# Substitutions at a nanobody interface with a Bdellovibrio PEGA domain

A leucine stood out on the strands of the target, a PEGA domain-containing protein from Bdellovibrio, because the starting nanobody gathered much of its CDR2 around that side chain. All structures and binding outcomes described here were predicted by computer, and none was measured.

Target sequence: MTWFKNLKELLGLEKPDMCLCMVVSEQEGAEIWVEGQRTNYFTPKLVAIKKDHPVKITVKMIGHESHTAVVKSSHNLTYYYCNLERIPLRLVSNEVYRSAHR

Starting nanobody: EVQLVESGGGLVQPGGSLRLSCAASGFRFSRFPLSWVRQAPGKGLEWVATIIPDANIKDYVDSVKGRFTISRDNAKKSLYLQMNSLRAEDTAVYYCARGFSPGHQFHYRGQGTLVTVSS

Folding the sequences together gives this model.
């Protein structure tokens, strides 16, 4: 039976002022931080945010530069996509440190 | 590379129906939300519908609710838009897109398929 109308109803999130934000990165399993706080959620993941309010979302992964966006939506569903940039290997001498990863 | 190829457009009378298809390749299809967007002649892009990786979760622009149904088939890596009760204002080039674009730049979309609704 599929009589429920949306994810909010299914999950008991019956708050009409809320939006579900689908947070996605090209990298699987990146950490999701909201307003500077660790959520213990990992991409891809639906994150509930308040409608019409800007919410800062940061996506982090080891070996990559973090990506931050301010998400604001008046819709029931929105989306934040990023492709994290690898931290470049820095040449510090004529010998490149090979255990460093990009 | 990411590829999205739309098909199924054509000429249809008001009140008629069309089913659009989008064949996807070059990415892990089941992990990404997918959208239909459209561009009417002389207008900007308008978001039409989005379906997220959980196929039970869909959203539509108000003007198409009750008339259009978005769906996906992860095994075939295909996205669909069933358009019923078509109106003249639905005339547009329809694009399949990876992701969802209100306030974000589209990263990947196809070349589009033309839907013309005319008497």
């Amino acid at each position: 039976m599929t009589w429920f109308k949306n994810l909010k109803e299914l999950l008991g999130l019956e708050k009409p002022d809320m939006c579900l934000c689908m947070v996605v990165s090209e990298q699987e399993g990146a950490e999701i931080w909201v307003e500077g706080q660790r959520t213990n959620y990992f991409t891809p993941k639906l994150v509930a945010i308040k409608k019409d309010h800007p919410v800062k979302i940061t996506v982090k992964m080891i070996g990559h530069e973090s990506h931050t966006a301010v998400v604001k939506s008046s819709h029931n569903l929105t989306y934040y996509y990023c492709n994290l940039e690898r931290i470049p290997l820095r040449l510090v001498s004529n010998e490149v440190y090979r255990s460093a990863h990009r | 590379e990411v590829q999205l190829v739309e098909s199924g457009g054509g000429l249809v009378q008001p009140g008629g129906s069309l089913r659009l298809s989008c064949a996807a390749s070059g990415f892990r299809f089941s992990r990404f939300p997918l959208s239909w967007v459209r561009q009417a002649p002389g207008k900007g892009l308008e978001w039409v519908a989005t379906i997220i990786p959980d196929a039970n979760i869909k959203d539509y622009v108000d003007s198409v609710k009750g008339r259009f149904t978005i769906s996906r088939d992860n095994a075939k890596k295909s996205l669909y838009l069933q358009m019923n009760s078509l109106r003249a204002e639905d005339t547009a080039v329809y694009y399949c897109a990876r992701g969802f674009s209100p306030g974000h730049q589209f990263h990947y979309r196809g070349q589009g398929t033309l839907v013309t609704v005319s008497s």

Residues are numbered sequentially along each chain, without an antibody numbering scheme. The leucine, target Leu77, belonged to a largely hydrophobic surface with Met22, Val24, Leu46, Tyr79 and Tyr81. Binder Phe32, Pro33, Ile52 and Phe100 lay against this surface, while binder Arg28 and Arg31 paired with target Glu28, and binder Arg98 with target Glu26. Each variant was built on, and compared with, the best design up to that point, called the baseline.

## The hydrophobic strands and their rim

The prediction for R31V/I52H was that binding went down. Binder Arg31 had formed a salt bridge with target Glu28 and rested against Pro44, while binder Ile52 had touched target Leu46 and Leu77. The variant could not be placed reliably on the target. Either the lost charge or a polar ring among the leucines could have been responsible, and the starting design remained the baseline.

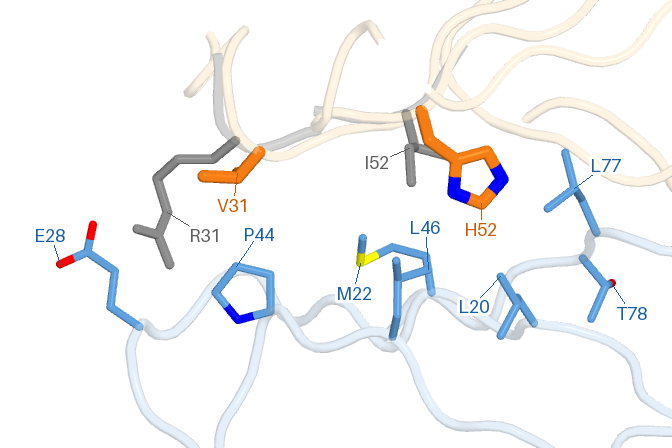
R31V and I52H near target Glu28, Pro44, Leu46 and Leu77, with old side chains in gray, new ones in orange and target residues in blue. Here and below, any dashes link polar atoms that lie close in one sampled model; a bond that most other predictions lack is treated as absent in the text.

Mutant L34M/H107P preserved the predicted binding. Binder residue 34 made no consistent target contact as either leucine or methionine. Proline at 107 gave up the contact between binder His107 and target Tyr81, which suggested that this interaction was dispensable here. Neither substitution was kept.

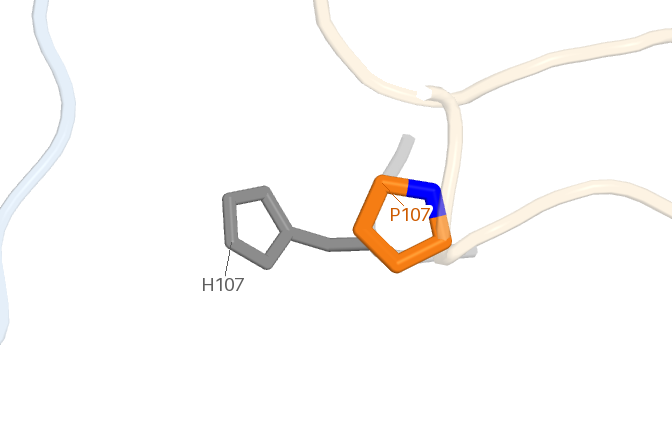
H107P, with the old binder laid onto the new pose and no target residue near enough to be drawn.

The sequence containing I52V/S101G was predicted to bind more tightly and became the baseline. The shorter valine stayed against target Leu77 but exchanged Leu46 for Met22, and binder Arg31 gained a hydrogen bond to the backbone of target Thr43. Binder residue 101 had no lasting contact before or after. A better hydrophobic fit at 52 was plausible, although this pair alone could not establish it.

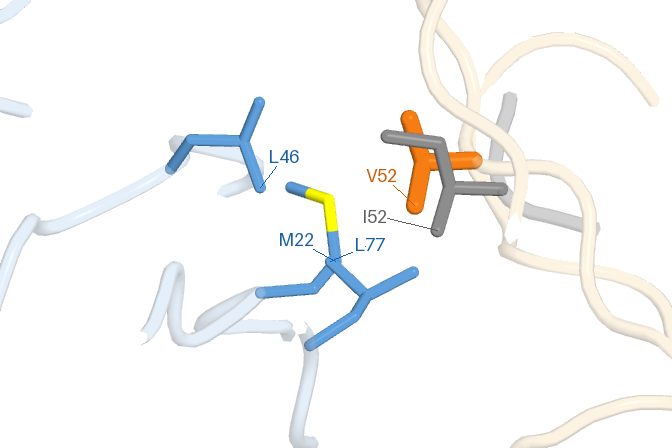
I52V among target Met22, Leu46 and Leu77.

In the F32H/P33V variant, the modelled association was far weaker than in the baseline, and the pair was dropped. Binder Phe32 had covered target Val24, and binder Pro33 had fitted against target Met22, Val24 and Tyr79. No dependable pose emerged. A more polar ring at 32 and the loss of proline's backbone constraint could each have disturbed the seating of CDR1.

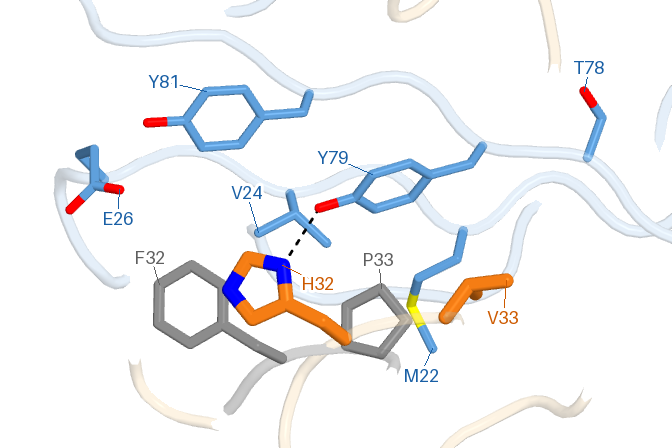
F32H and P33V beside target Met22, Val24, Tyr79 and Tyr81.

The R28N/D54K variant showed essentially unchanged predicted binding and was not retained. Binder Asn28 replaced the arginine's salt bridge to target Glu28 with a hydrogen bond, so a neutral polar partner appeared adequate there. Binder residue 54 held no stable contact with either charge.

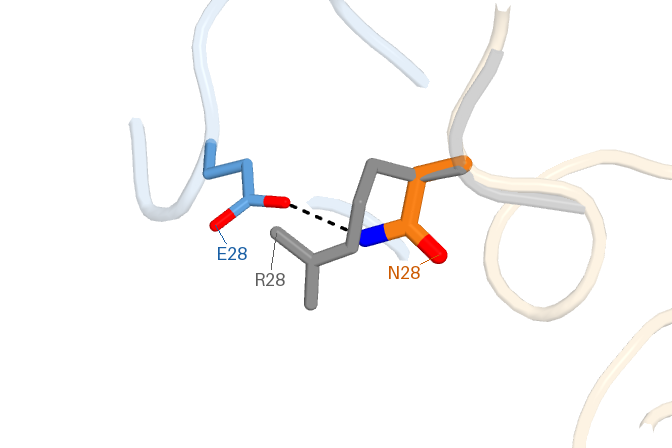
R28N next to target Glu28.

For I57Q/Q105F, computed binding was sharply down, and the baseline stood. Binder Ile57 had lain against target Leu20 and Leu77, whereas binder Gln105 had only grazed target Tyr79. The new complex was too uncertain to interpret. An amide would be a poor match for those leucines, but the added bulk at 105 could also have contributed.

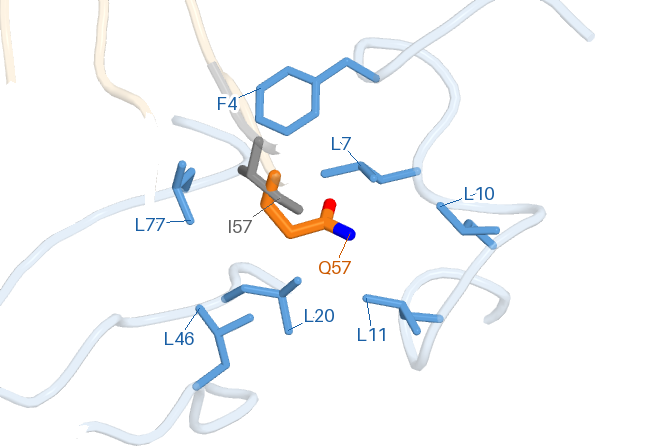
I57Q with nearby target residues, including Leu20, Leu46 and Leu77.

The sequence containing the reversion V52I was predicted to bind more loosely. Isoleucine moved from target Met22 back to Leu46 while keeping Leu77, and binder Arg31 lost its hydrogen bond to target Thr43. This isolated a benefit of valine, which was retained. Both residues are hydrophobic and branched, so the preference probably reflected size.

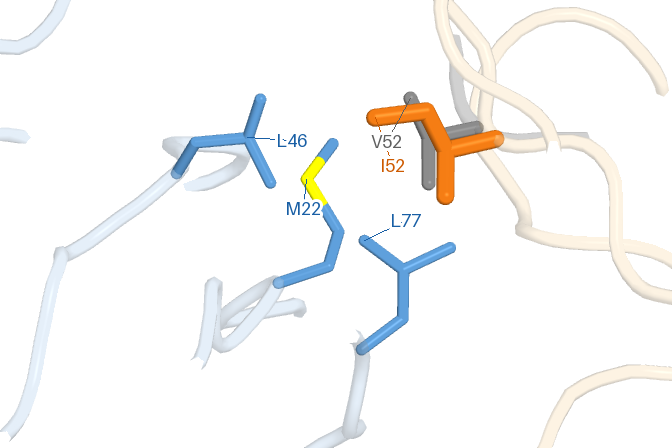
V52I among target Met22, Leu46 and Leu77.

In the R31G/P33Y variant, the predicted hold on the target was much weaker than in the baseline, and both substitutions were discarded. Glycine removed the side chain that had engaged target Glu28 and Pro44. Tyrosine introduced a large ring where the compact proline had met target Met22, Val24 and Tyr79. Without a credible pose, lost attraction could not be distinguished from crowding.

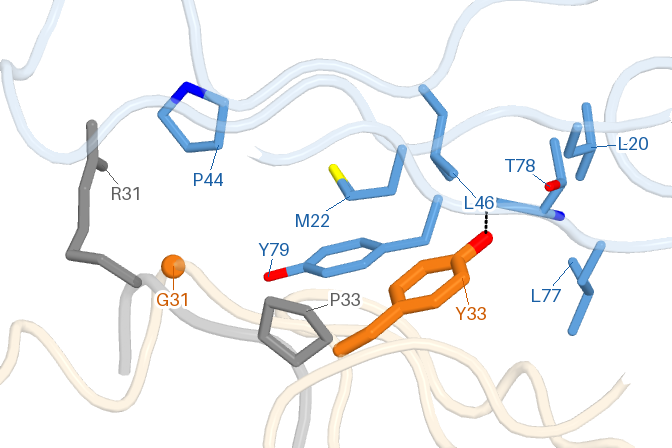
R31G and P33Y near target Met22, Pro44, Leu77 and Tyr79.

## CDR3 and the neighbouring loops

The D54E/P102R variant showed far better predicted binding and became the baseline. Unlike the aspartate, binder Glu54 reached the target, forming a salt bridge with Lys45 and both packing against Leu46 and hydrogen bonding to its backbone. Binder Pro102 had merely brushed target Thr78 and Tyr79, whereas Arg102 lay against target His75 and hydrogen bonded to the Leu77 backbone. Binder Phe100 also gained contact with target Met22. Both substitutions looked productive, and these contacts could not divide the credit.

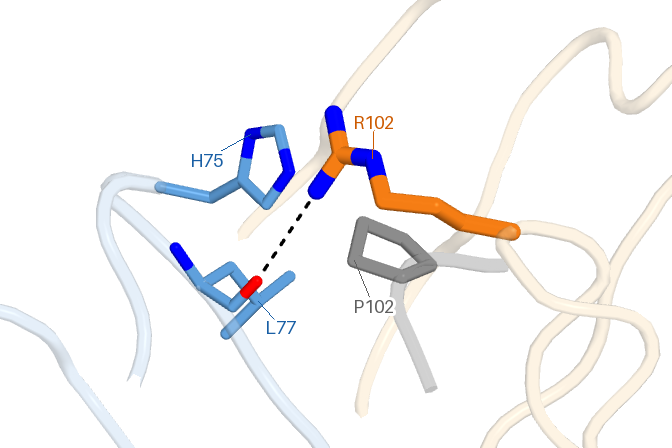
P102R beside target His75 and Leu77.

Mutant F32L had greatly diminished predicted binding and was set aside. Leucine scarcely reached target Val24, which phenylalanine had covered. Binder Arg31 also lost its packing against target Glu28, binder Phe100 left target Met22, and binder Arg102 lost its backbone hydrogen bond. Hydrophobicity alone seemed insufficient at 32, where the ring may have supported the wider interface.

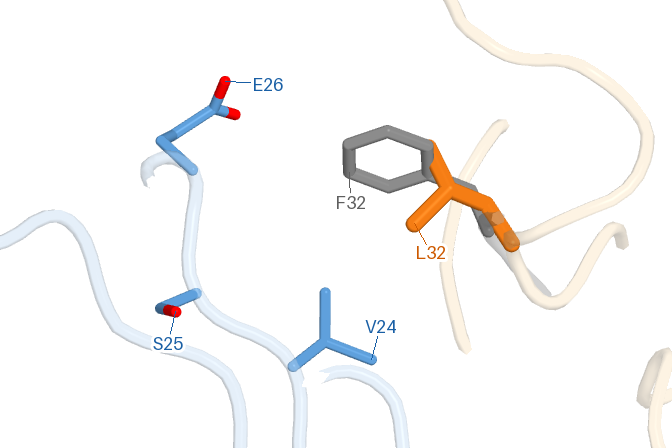
F32L near target Val24, Ser25 and Glu26.

The prediction for D59A/R98K was a fall in binding, so neither substitution was kept. Binder Ala59 settled against target Leu77, which the aspartate had only skimmed, and binder Lys98 maintained the salt bridge to target Glu26. Binder His107 gained a hydrogen bond to target Tyr79, while binder Phe100 lost target Met22. These mixed changes did not clearly explain the decline.

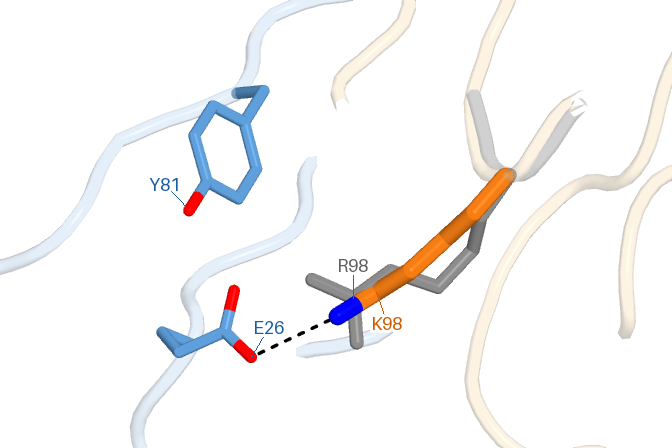
R98K beside target Glu26 and Tyr81.

The sequence containing R102T was predicted to bind much more loosely. Threonine touched target Tyr80 in place of His75 and the Leu77 backbone. Binder Ile57 and Phe100 both lost target Leu77, and binder His107 lost target Tyr81. Arginine was retained, its reach and hydrogen bonding apparently helping to hold the surrounding contacts together.

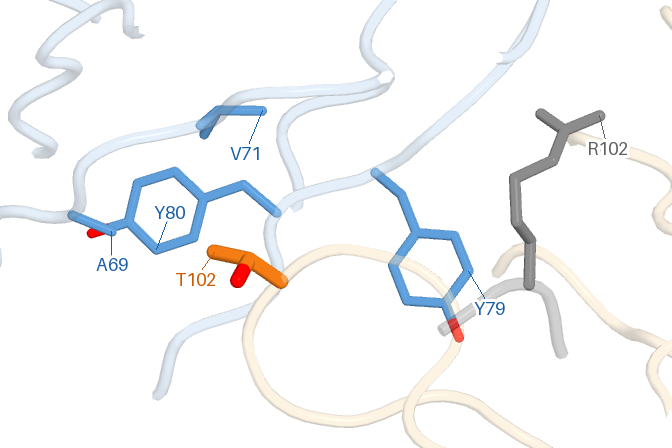
R102T near target Ala69, Val71, Tyr79 and Tyr80, with the old binder laid onto the new pose.

In the G99Y variant, the computed association was far weaker than in the baseline. Glycine had lightly touched target Tyr79, while tyrosine pressed against Val24 and Tyr81 and the nanobody shifted. New contacts included a hydrogen bond from binder Tyr108 to target Glu26, but binder Arg31, Pro33 and Phe100 lost packing against target Glu28, Tyr79 and Met22, respectively. The original pose probably lacked room for the ring, and glycine stayed.

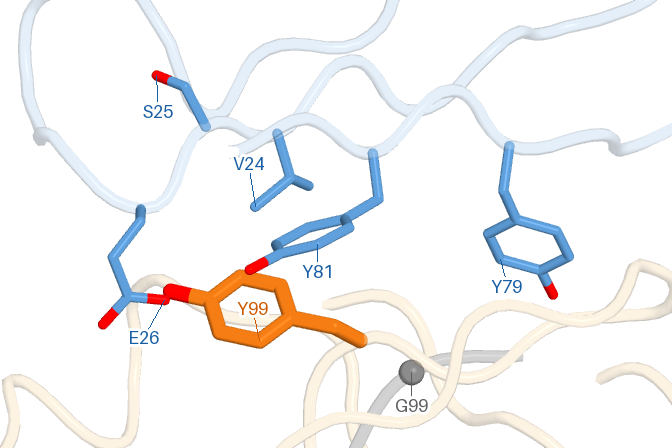
G99Y among target Val24, Glu26, Tyr79 and Tyr81.

## Contacts around target Val24, Met22 and Leu46

The R28L/F32Q variant showed much poorer predicted binding and was rejected. Binder Leu28 touched target Glu28 but could not replace the salt bridge, and binder Gln32 made only marginal contact with target Val24. The weakened packing resembled that of F32L, although the lost charge at 28 may have added to the cost.

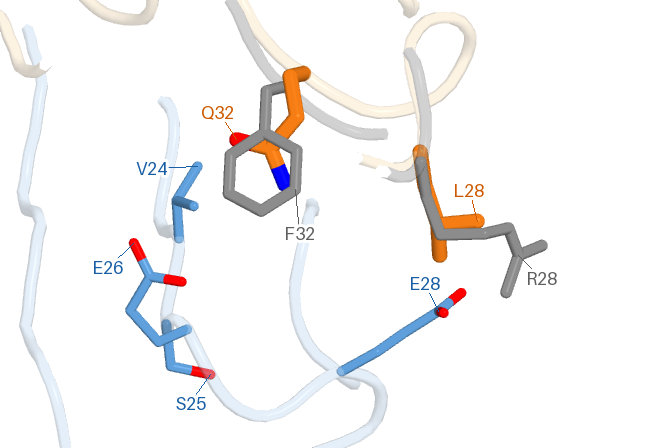
R28L and F32Q near target Val24, Ser25, Glu26 and Glu28.

For F100L, predicted binding was about flat, and phenylalanine was kept. Leucine preserved the contacts with target Leu77, Thr78 and Tyr79 but not Met22. Binder Ile57 and Arg102 also lost their interactions with target Leu77. An aliphatic side chain therefore seemed sufficient at 100, and the loss of these contacts did not by itself signal weaker modelled binding.

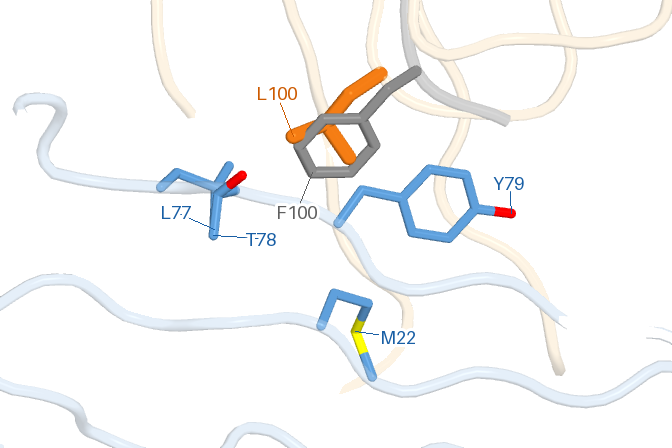
F100L among target Met22, Leu77, Thr78 and Tyr79.

Mutant E54D had enhanced predicted binding and became the baseline. Restoring aspartate removed the salt bridge to target Lys45 and both interactions with Leu46, with no persistent contact in their place, so the contacts did not explain the gain. The result did assign the earlier benefit of D54E/P102R to Arg102, since the design fared better still without the glutamate.

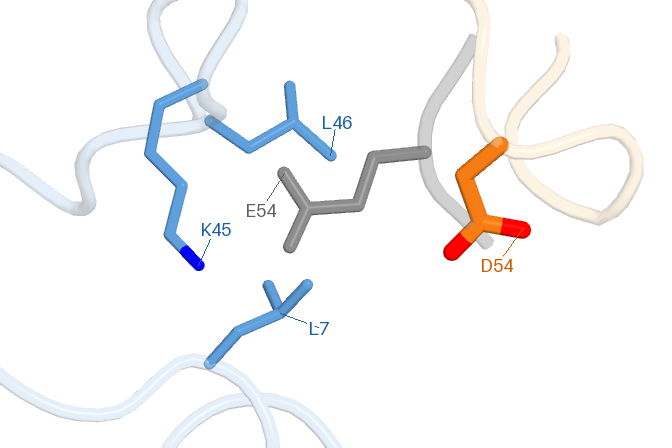
E54D near target Leu7, Lys45 and Leu46.

The sequence containing F32K/D54M was predicted to bind far more loosely and was not adopted. Binder Phe32 had rested on target Val24, while binder Asp54 had no regular partner. The variant yielded no trustworthy pose. Placing a charge against the valine was a likely cause, consistent with the other replacements at 32, but the methionine's effect was not isolated.

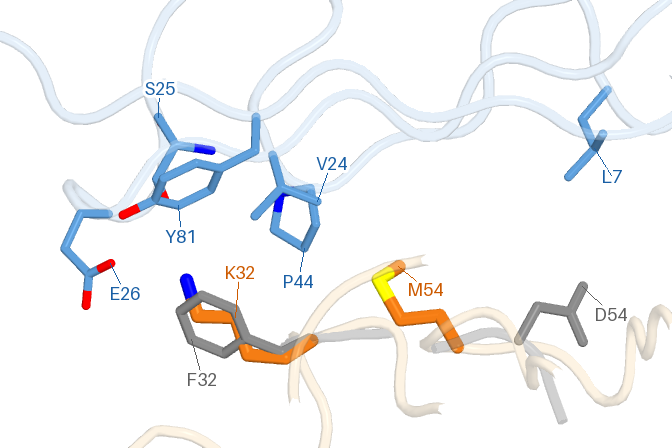
F32K and D54M near target Val24, Glu26, Pro44 and Tyr81, with the variant laid onto the earlier design's pose.

## The whole interface

The best design was the one produced by E54D, which differed from the start by I52V/S101G/P102R. Its predicted binding was far better than that of the starting nanobody, and its interface was modelled with confidence.

Final nanobody: EVQLVESGGGLVQPGGSLRLSCAASGFRFSRFPLSWVRQAPGKGLEWVATIVPDANIKDYVDSVKGRFTISRDNAKKSLYLQMNSLRAEDTAVYYCARGFGRGHQFHYRGQGTLVTVSS

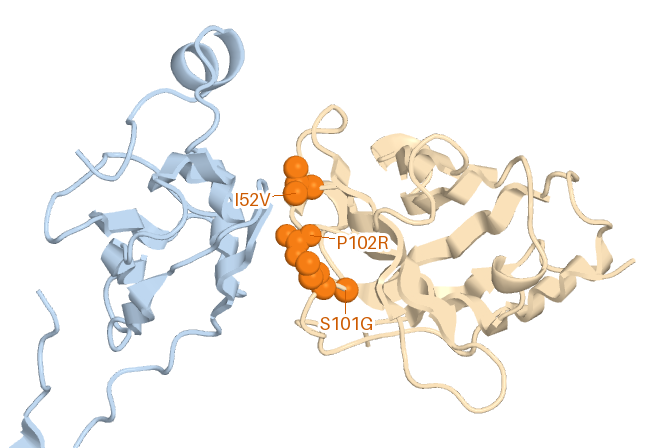
The final complex, with the target in pale blue, the binder in pale orange and side chains that differ from the start as orange spheres.

The predictions favored closely fitted hydrophobic side chains over the target's strands: phenylalanine at binder position 32 against Val24, valine rather than isoleucine at 52 against Met22 and Leu77, and phenylalanine or leucine at 100 along Leu77 to Tyr79. Binder Pro33 and Ile57 also covered this surface, although they were replaced only in paired substitutions.

At the rim, the clearest preference was for binder Arg102, which reached target His75 and the Leu77 backbone. Binder Arg31 and Arg98 complemented target Glu28 and Glu26, again with support only from paired changes, while binder position 28 appeared to tolerate a neutral hydrogen bond donor. The predictions argued against replacing the ring at 32, adding a bulky side chain at 99, shortening 102 to threonine, or extending Asp54 to glutamate for the sake of its extra contacts.